# Shaping a nanobody against SdhE

Our starting design is a 122-residue nanobody that rests all three of its binding loops on a largely helical face of SdhE, an FAD assembly factor from Gammaproteobacteria.

Target sequence: MDEKQILWKCRRGTKELDMLMTGFLNNFYHTVSDTHKEAFVKLLSYEDPTIYDLVLNKISSKDIAVNEIADMIRNMSLDSR

Starting nanobody: QVQLVETGGGLVQAGGSLRLSCAASGNFRRPLVMGWYRQAPGKQRELVAAIFVNGFTNYADSVQGRFTISRDNAKNAVYLQMNSLTPEDTAVYFCNALSFDPSGNYEATPYWGQGTQVTVSS

Predicted complex (target, then binder):
Amino acid sequence: MDEKQILWKCRRGTKELDMLMTGFLNNFYHTVSDTHKEAFVKLLSYEDPTIYDLVLNKISSKDIAVNEIADMIRNMSLDSR
Amino acid sequence: QVQLVETGGGLVQAGGSLRLSCAASGNFRRPLVMGWYRQAPGKQRELVAAIFVNGFTNYADSVQGRFTISRDNAKNAVYLQMNSLTPEDTAVYFCNALSFDPSGNYEATPYWGQGTQVTVSS
Repeated sequence: MDEKQILWKCRRGTKELDMLMTGFLNNFYHTVSDTHKEAFVKLLSYEDPTIYDLVLNKISSKDIAVNEIADMIRNMSLDSR
Repeated sequence: QVQLVETGGGLVQAGGSLRLSCAASGNFRRPLVMGWYRQAPGKQRELVAAIFVNGFTNYADSVQGRFTISRDNAKNAVYLQMNSLTPEDTAVYFCNALSFDPSGNYEATPYWGQGTQVTVSS
């Protein structure tokens, strides 16, 4: 999938979610495996409330890689000292 | 200042093993990603392995099954166990860490070690 197409999918209905999705794309996407790249794209196919619920670990996907990407995105929002 | 310090490189015969270690010195915000890159003479630097703060990993196809990356989050340290080495693994190996501050502009800050030479003789 073209990275410009993925960037379009990172545009979300809230600024916070937009920055998290775009931040993952710009900083970590190139370092993850092909399986996790596909999982990130799958995460972006969901509606914003579902993405929030996955990132906040309120729900989980049957796709383990989606849960792993969602957990990494959650860790981006934490103040890790 | 923050410095990444690599140890464990050297000369080994084909089929042998080495273990690389890298630890941060100084005040270092816990990296979301740590990893190893390598660069052979005349070639581009390439990813060898990365490990994320939540434990998942990524390996280059050429090292899958032979190399194992691990990290110690309390020490901000990363390790690379290299087994079944071949002359094609000969390179300078660089430790890398991506630090991330969510209160900033959502940009990761990369840090690099000085590199350690690994030489695999036939």

Numbering is sequential along each chain, with no antibody scheme. Every structure and every change in binding here is computed rather than measured.

The binder's CDR1 and CDR3 meet around target F28 and M76, while CDR2 covers target T31 to H36 and E68 to N75. Each round mutates the best design so far, the incumbent.

## 1. R29H and F100K

Binder R29, in CDR1, forms a salt bridge with target D79, and F100, in CDR3, lies against target F28 and M76. After R29H and F100K, the binder is predicted to lose much of its affinity. No reliable pose emerges. Putting a charge on that greasy patch is a plausible cause, though the salt bridge is also at stake.

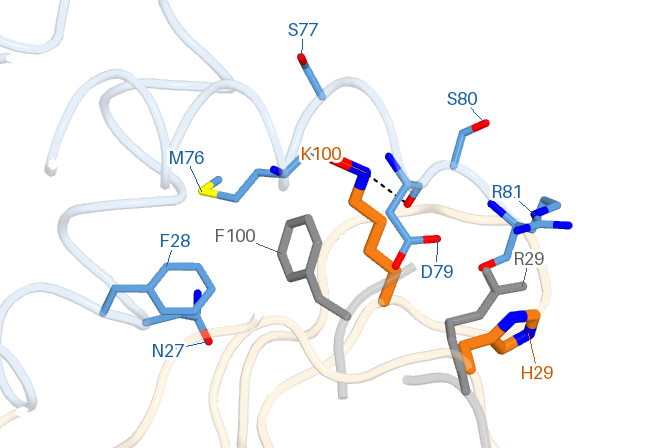
F100K and R29H near target F28, M76 and D79, with old side chains gray, new ones orange and target residues blue. In every panel, a dashed line is a polar contact in that particular model; the text goes by what most predictions agree on, which may be fewer bonds.

## 2. R29H and L32A

R29H now comes with L32A, which shortens a CDR1 leucine touching target F28, M72, N75 and M76. Carrying both, the binder forms a far weaker modelled interaction. H29 only grazes D79, and A32 no longer reaches M72 or N75, so lost charge pairing and lost packing may both count.

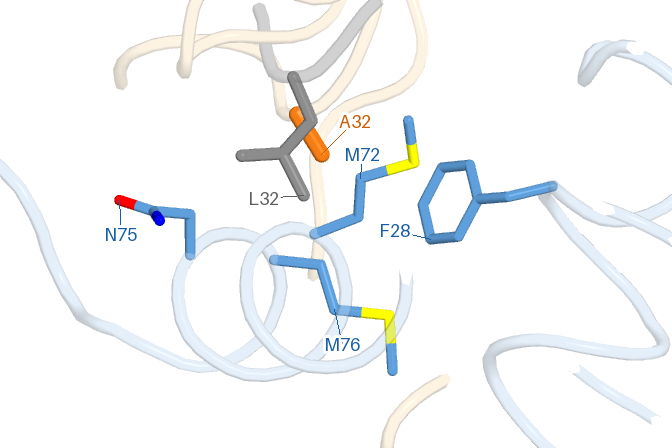
L32A beside target F28, M72, N75 and M76.

## 3. L32K and F52Y

We put lysine in that same leucine's place and add a hydroxyl to binder F52, which in CDR2 contacts target T31, V32 and M72. Given L32K and F52Y, the binder will likely bind far worse. Its placement becomes uncertain, perhaps because lysine's charge is poorly suited to a mostly nonpolar site.

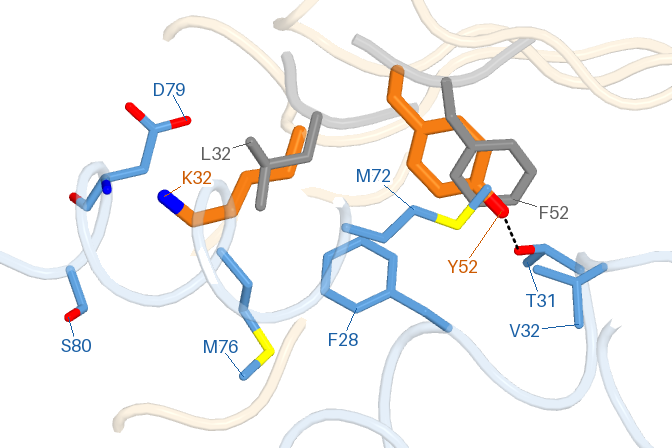
L32K and F52Y among target F28, T31, V32 and M72.

## 4. F56R and Y106F

Binder F56 covers target V32, H36, E68 and M72, while Y106, in CDR3, leans on target M19 and L20. For F56R with Y106F, the predicted verdict is strongly detrimental. There is no dependable structure to inspect. Arginine could in principle pair with E68, but may be a poor substitute for a ring.

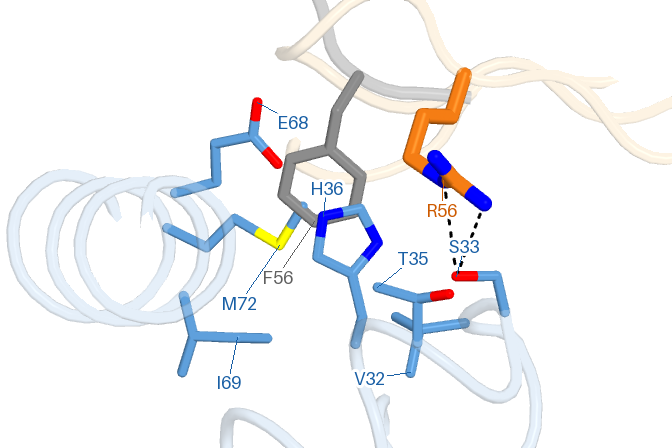
F56R near target V32, H36, E68 and M72.

## 5. N58F and F100Y

Binder N58, in CDR2, hydrogen-bonds to the backbone of target T31 and V32, and F100 sits on target F28 and M76. After N58F and F100Y, we expect a large drop in affinity. The complex is left unresolved. Phenylalanine cannot make asparagine's hydrogen bonds, and tyrosine brings a hydroxyl to a nonpolar patch; either could matter.

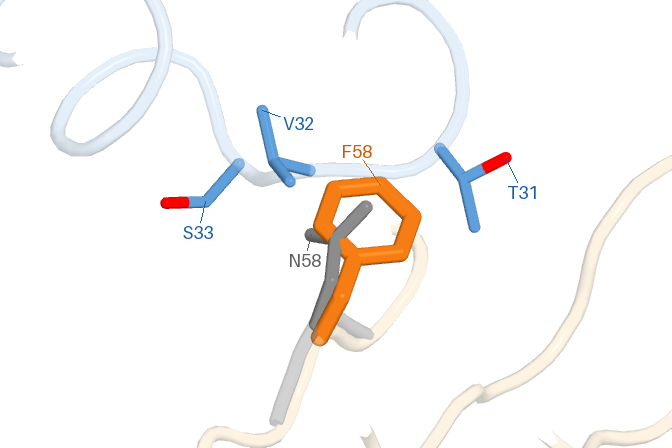
N58F by target T31, V32 and S33, with the variant laid onto the earlier design's pose.

## 6. N58S and E107T

Here N58 becomes a smaller polar residue, and binder E107, which only brushes target N27, becomes threonine. With N58S and E107T, the computed interaction is much weaker than the incumbent's. S58 bonds to the backbone of target S33 instead of T31 and V32, and binder R29 loses its salt bridge. Serine may be too short to hold the original arrangement.

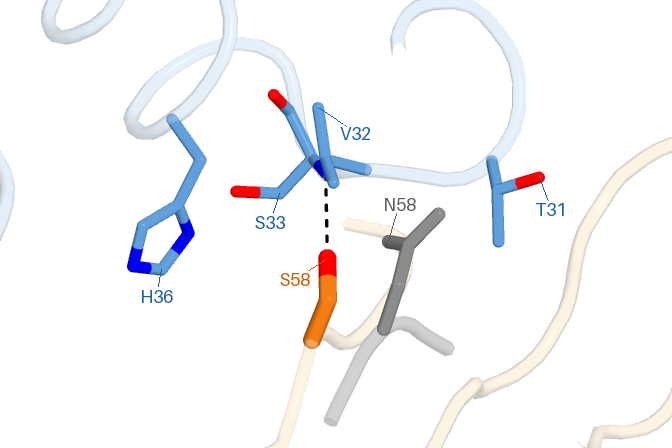
N58S beside target T31, V32 and S33.

## 7. L98S and P102S

In CDR3, binder L98 touches target F28, and P102 touches target S77. If given L98S and P102S, the binder is expected to bind far worse. It finds no convincing position. Two serines offer less nonpolar surface, and losing proline may loosen the loop.

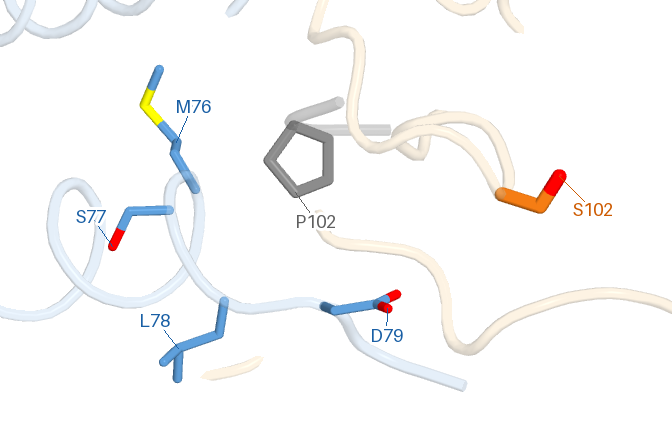
P102S near target M76 and S77, with the variant laid onto the earlier design's pose.

## 8. N54Y and E107S

Binder N54, in CDR2, hydrogen-bonds to target D71 and the backbone of E68, while E107 remains peripheral. N54Y with E107S is predicted to be very harmful. The pose is unreliable, but a bulky ring seems unlikely to reproduce the small amide's bonds.

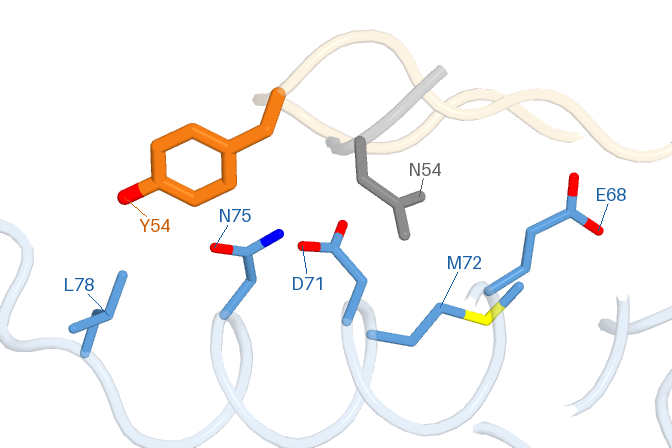
N54Y near target E68, D71 and M72.

## 9. F52Y and Y106F

Two earlier mutations now meet: F52Y over target T31, V32 and M72, and Y106F over target M19 and L20. Together they bring a predicted loss in affinity, plain though less severe than the others. Y52 gains hydrogen bonds to T31, while F106 exchanges L20 for target G23, and binder L32 slips off M72. The new bonds may not repay the disturbed packing.

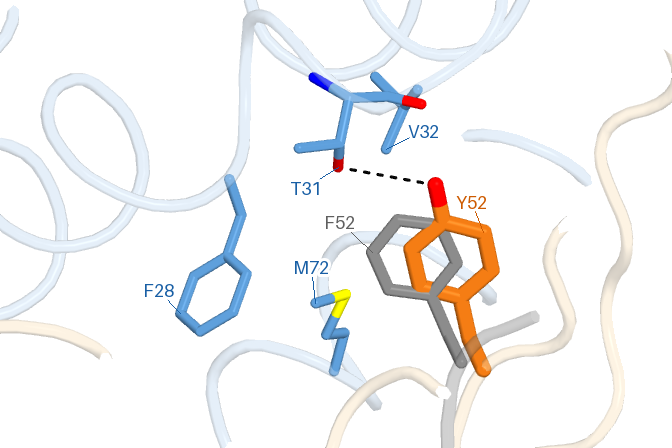
F52Y among target F28, T31, V32 and M72.

## 10. F100L and S103P

Binder F100 lies on target F28 and M76, and nearby S103 has no lasting contact. Carrying F100L and S103P, the binder forms a stronger modelled interaction, and this variant becomes the incumbent. L100 keeps M76, and P103 reaches target S80. Binder Y106 gains M76, and R30 takes over the D79 salt bridge from R29. A smaller side chain and a stiffer loop may help CDR3 settle, but we cannot divide the credit.

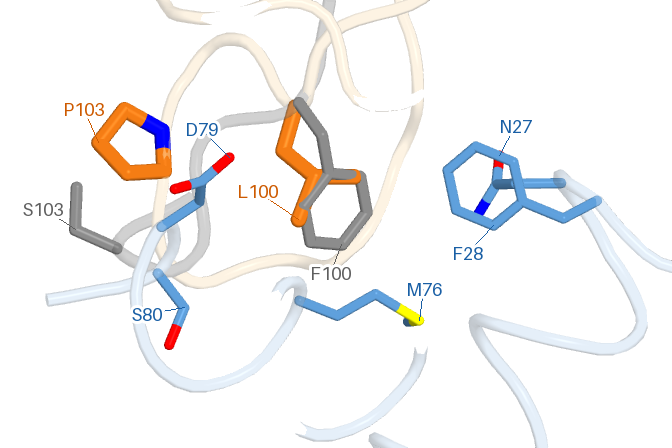
F100L and S103P near target F28, M76 and S80.

## 11. V33A and Y106P

Binder V33, in CDR1, touches target F28. Y106 now spans target M19, L20, M76 and S80, and its backbone bonds to N27. Given V33A and Y106P, the binder will likely bind much worse. No trustworthy pose results. Proline removes both the ring and the backbone NH, making it the natural suspect.

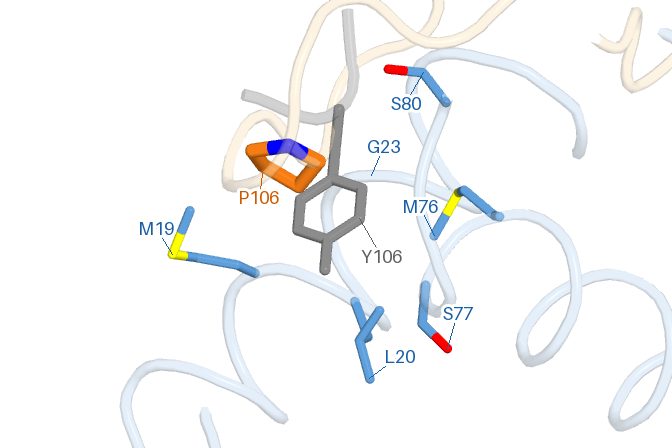
Y106P near target M19, L20, M76 and S80.

## 12. F52W and N58Q

In the incumbent, binder F52 touches target F28, T31, V32 and M72, and N58 bonds to the T31 backbone. For F52W with N58Q, the computed verdict is strongly detrimental. The docking is unsettled. Both replacements are larger, which suggests limited room under CDR2.

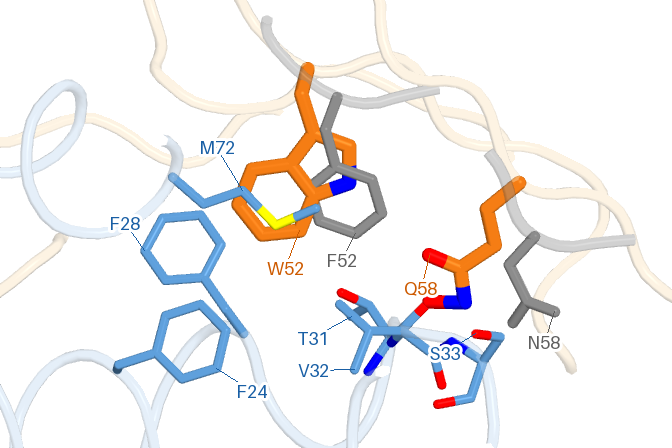
F52W and N58Q around target F28, T31, V32 and M72.

## 13. L32F and P103Y

We place aromatic rings at binder L32, amid target F28, M72, N75 and M76, and at P103, against target S80. After L32F and P103Y, predicted affinity falls sharply. F32 keeps the same neighbors, but Y103 makes no stable contact. Binder R30 loses its salt bridge and N54 its bond to E68, so the added bulk or the missing proline may shift the fit.

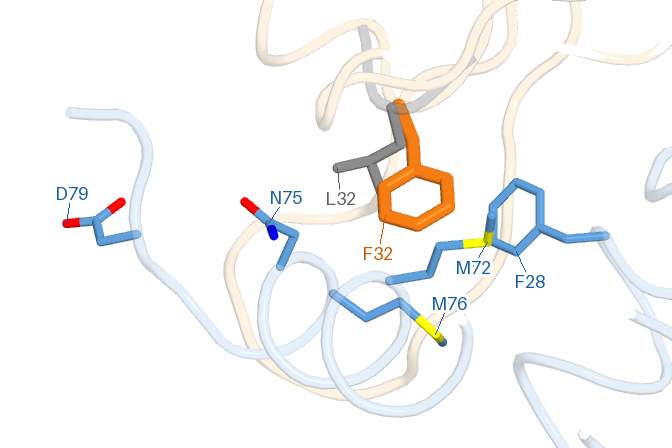
L32F among target F28, M72, N75 and M76.

## 14. V33A and A108V

V33A returns beside target F28, now with A108V in CDR3, where the alanine touches target N27 and bonds to it through its backbone. With this pair, the modelled interaction is stronger, and we have a new incumbent. A33 still touches F28. V108 contacts both N27 and F28, though the backbone bond is no longer seen, and binder L100 gains target D79 and S80. Shifting bulk between the loops may improve the fit around F28, and V33A now looks less to blame in round 11.

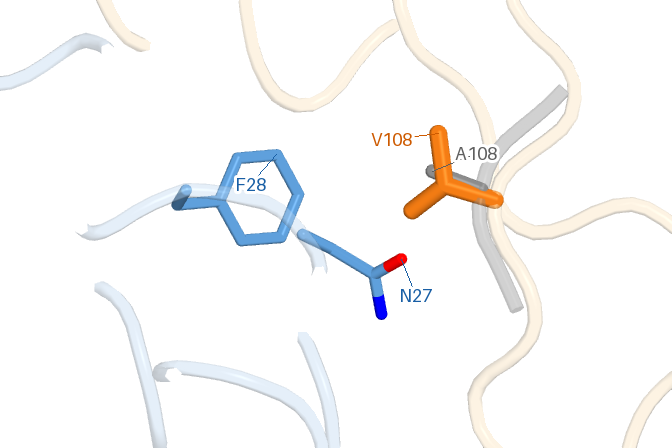
A108V against target N27 and F28.

## 15. Y106F and V108I

Binder Y106 now hydrogen-bonds to target E16 and S80, and V108 rests on target N27 and F28. If given Y106F and V108I, the binder is expected to bind far worse. No clear binding mode remains. The missing hydroxyl could cost those bonds, and isoleucine may crowd its site.

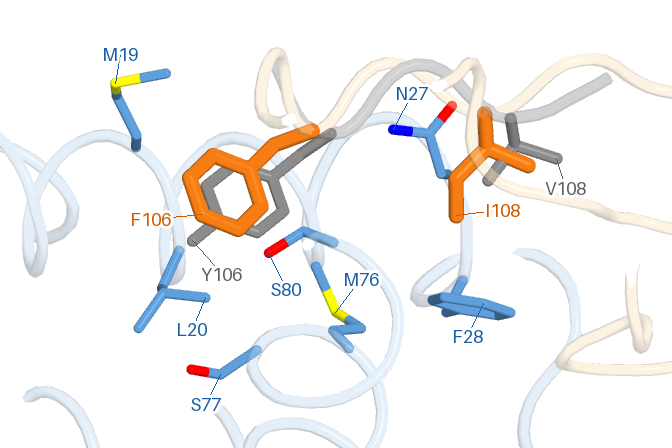
Y106F and V108I near target M19, N27, F28 and S80.

## 16. A50P and F56Y

In CDR2, binder A50 skims target T31, and F56 covers target V32, H36 and E68. The prediction for A50P with F56Y is strongly unfavorable. P50 presses on T31 and Y56 bonds to the backbone of target S33, but binder F52 leaves T31 and N54 loses its E68 bond. The new contacts seem to displace more useful ones.

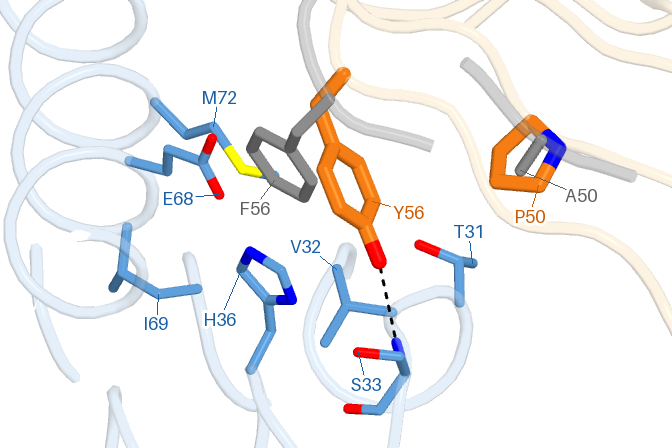
F56Y and A50P near target T31, V32, S33 and H36.

## 17. N105Y and V108T

Binder N105, in CDR3, hardly reaches target M19, while V108 sits on target N27 and F28. After N105Y and V108T, we expect a large loss in affinity. The pose is too uncertain to explain it, though threonine would put a hydroxyl where valine offers F28 a methyl group.

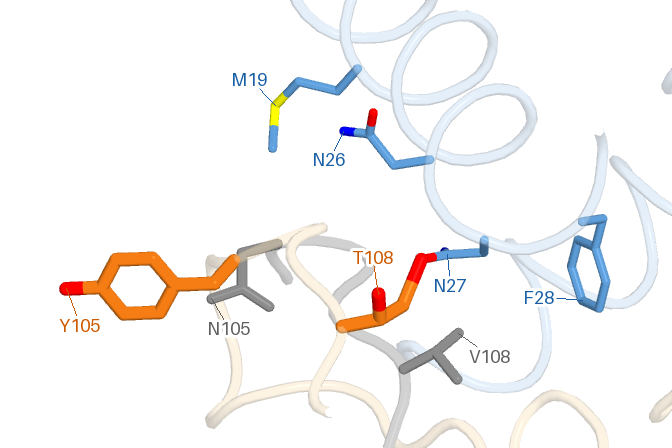
N105Y and V108T near target M19, N27 and F28.

## The design and what its target asks for

The overall best is the round 14 design, carrying V33A, F100L, S103P and A108V. It has a confidently modelled interface and is predicted to bind far better than the start.

Final sequence: QVQLVETGGGLVQAGGSLRLSCAASGNFRRPLAMGWYRQAPGKQRELVAAIFVNGFTNYADSVQGRFTISRDNAKNAVYLQMNSLTPEDTAVYFCNALSLDPPGNYEVTPYWGQGTQVTVSS

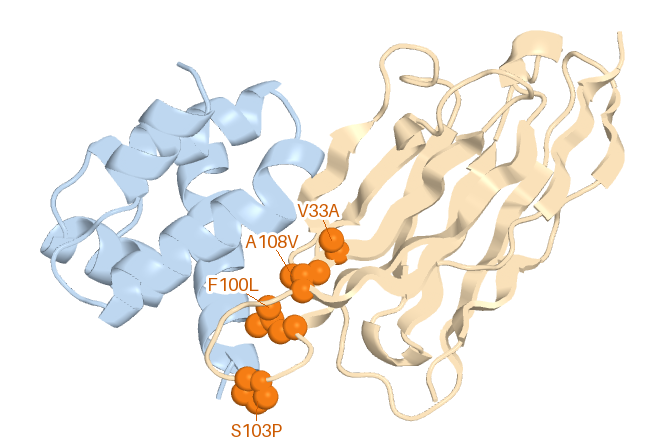
The whole final complex, with the target pale blue, the binder pale orange and side chains that differ from the start as orange spheres.

Because mutations always come in pairs, advice about any one position is an inference. Around target F28 and M76, the predictions favor modest nonpolar side chains: binder L32, A33, L98, L100 and V108. They also favor P103 against target S80, and Y106 spanning target M19, L20 and M76 while bonding to E16 and S80.

In CDR2, they favor phenylalanines at 52 and 56 over target V32, with asparagines at 54 and 58 bonding to target D71 and the E68 and T31 backbones. In CDR1, they favor keeping an arginine within reach of target D79.

The predictions argue against charges in the nonpolar center, larger side chains in CDR2, removing the hydroxyl or ring at 106, and new hydrogen bonds that come at the cost of existing packing.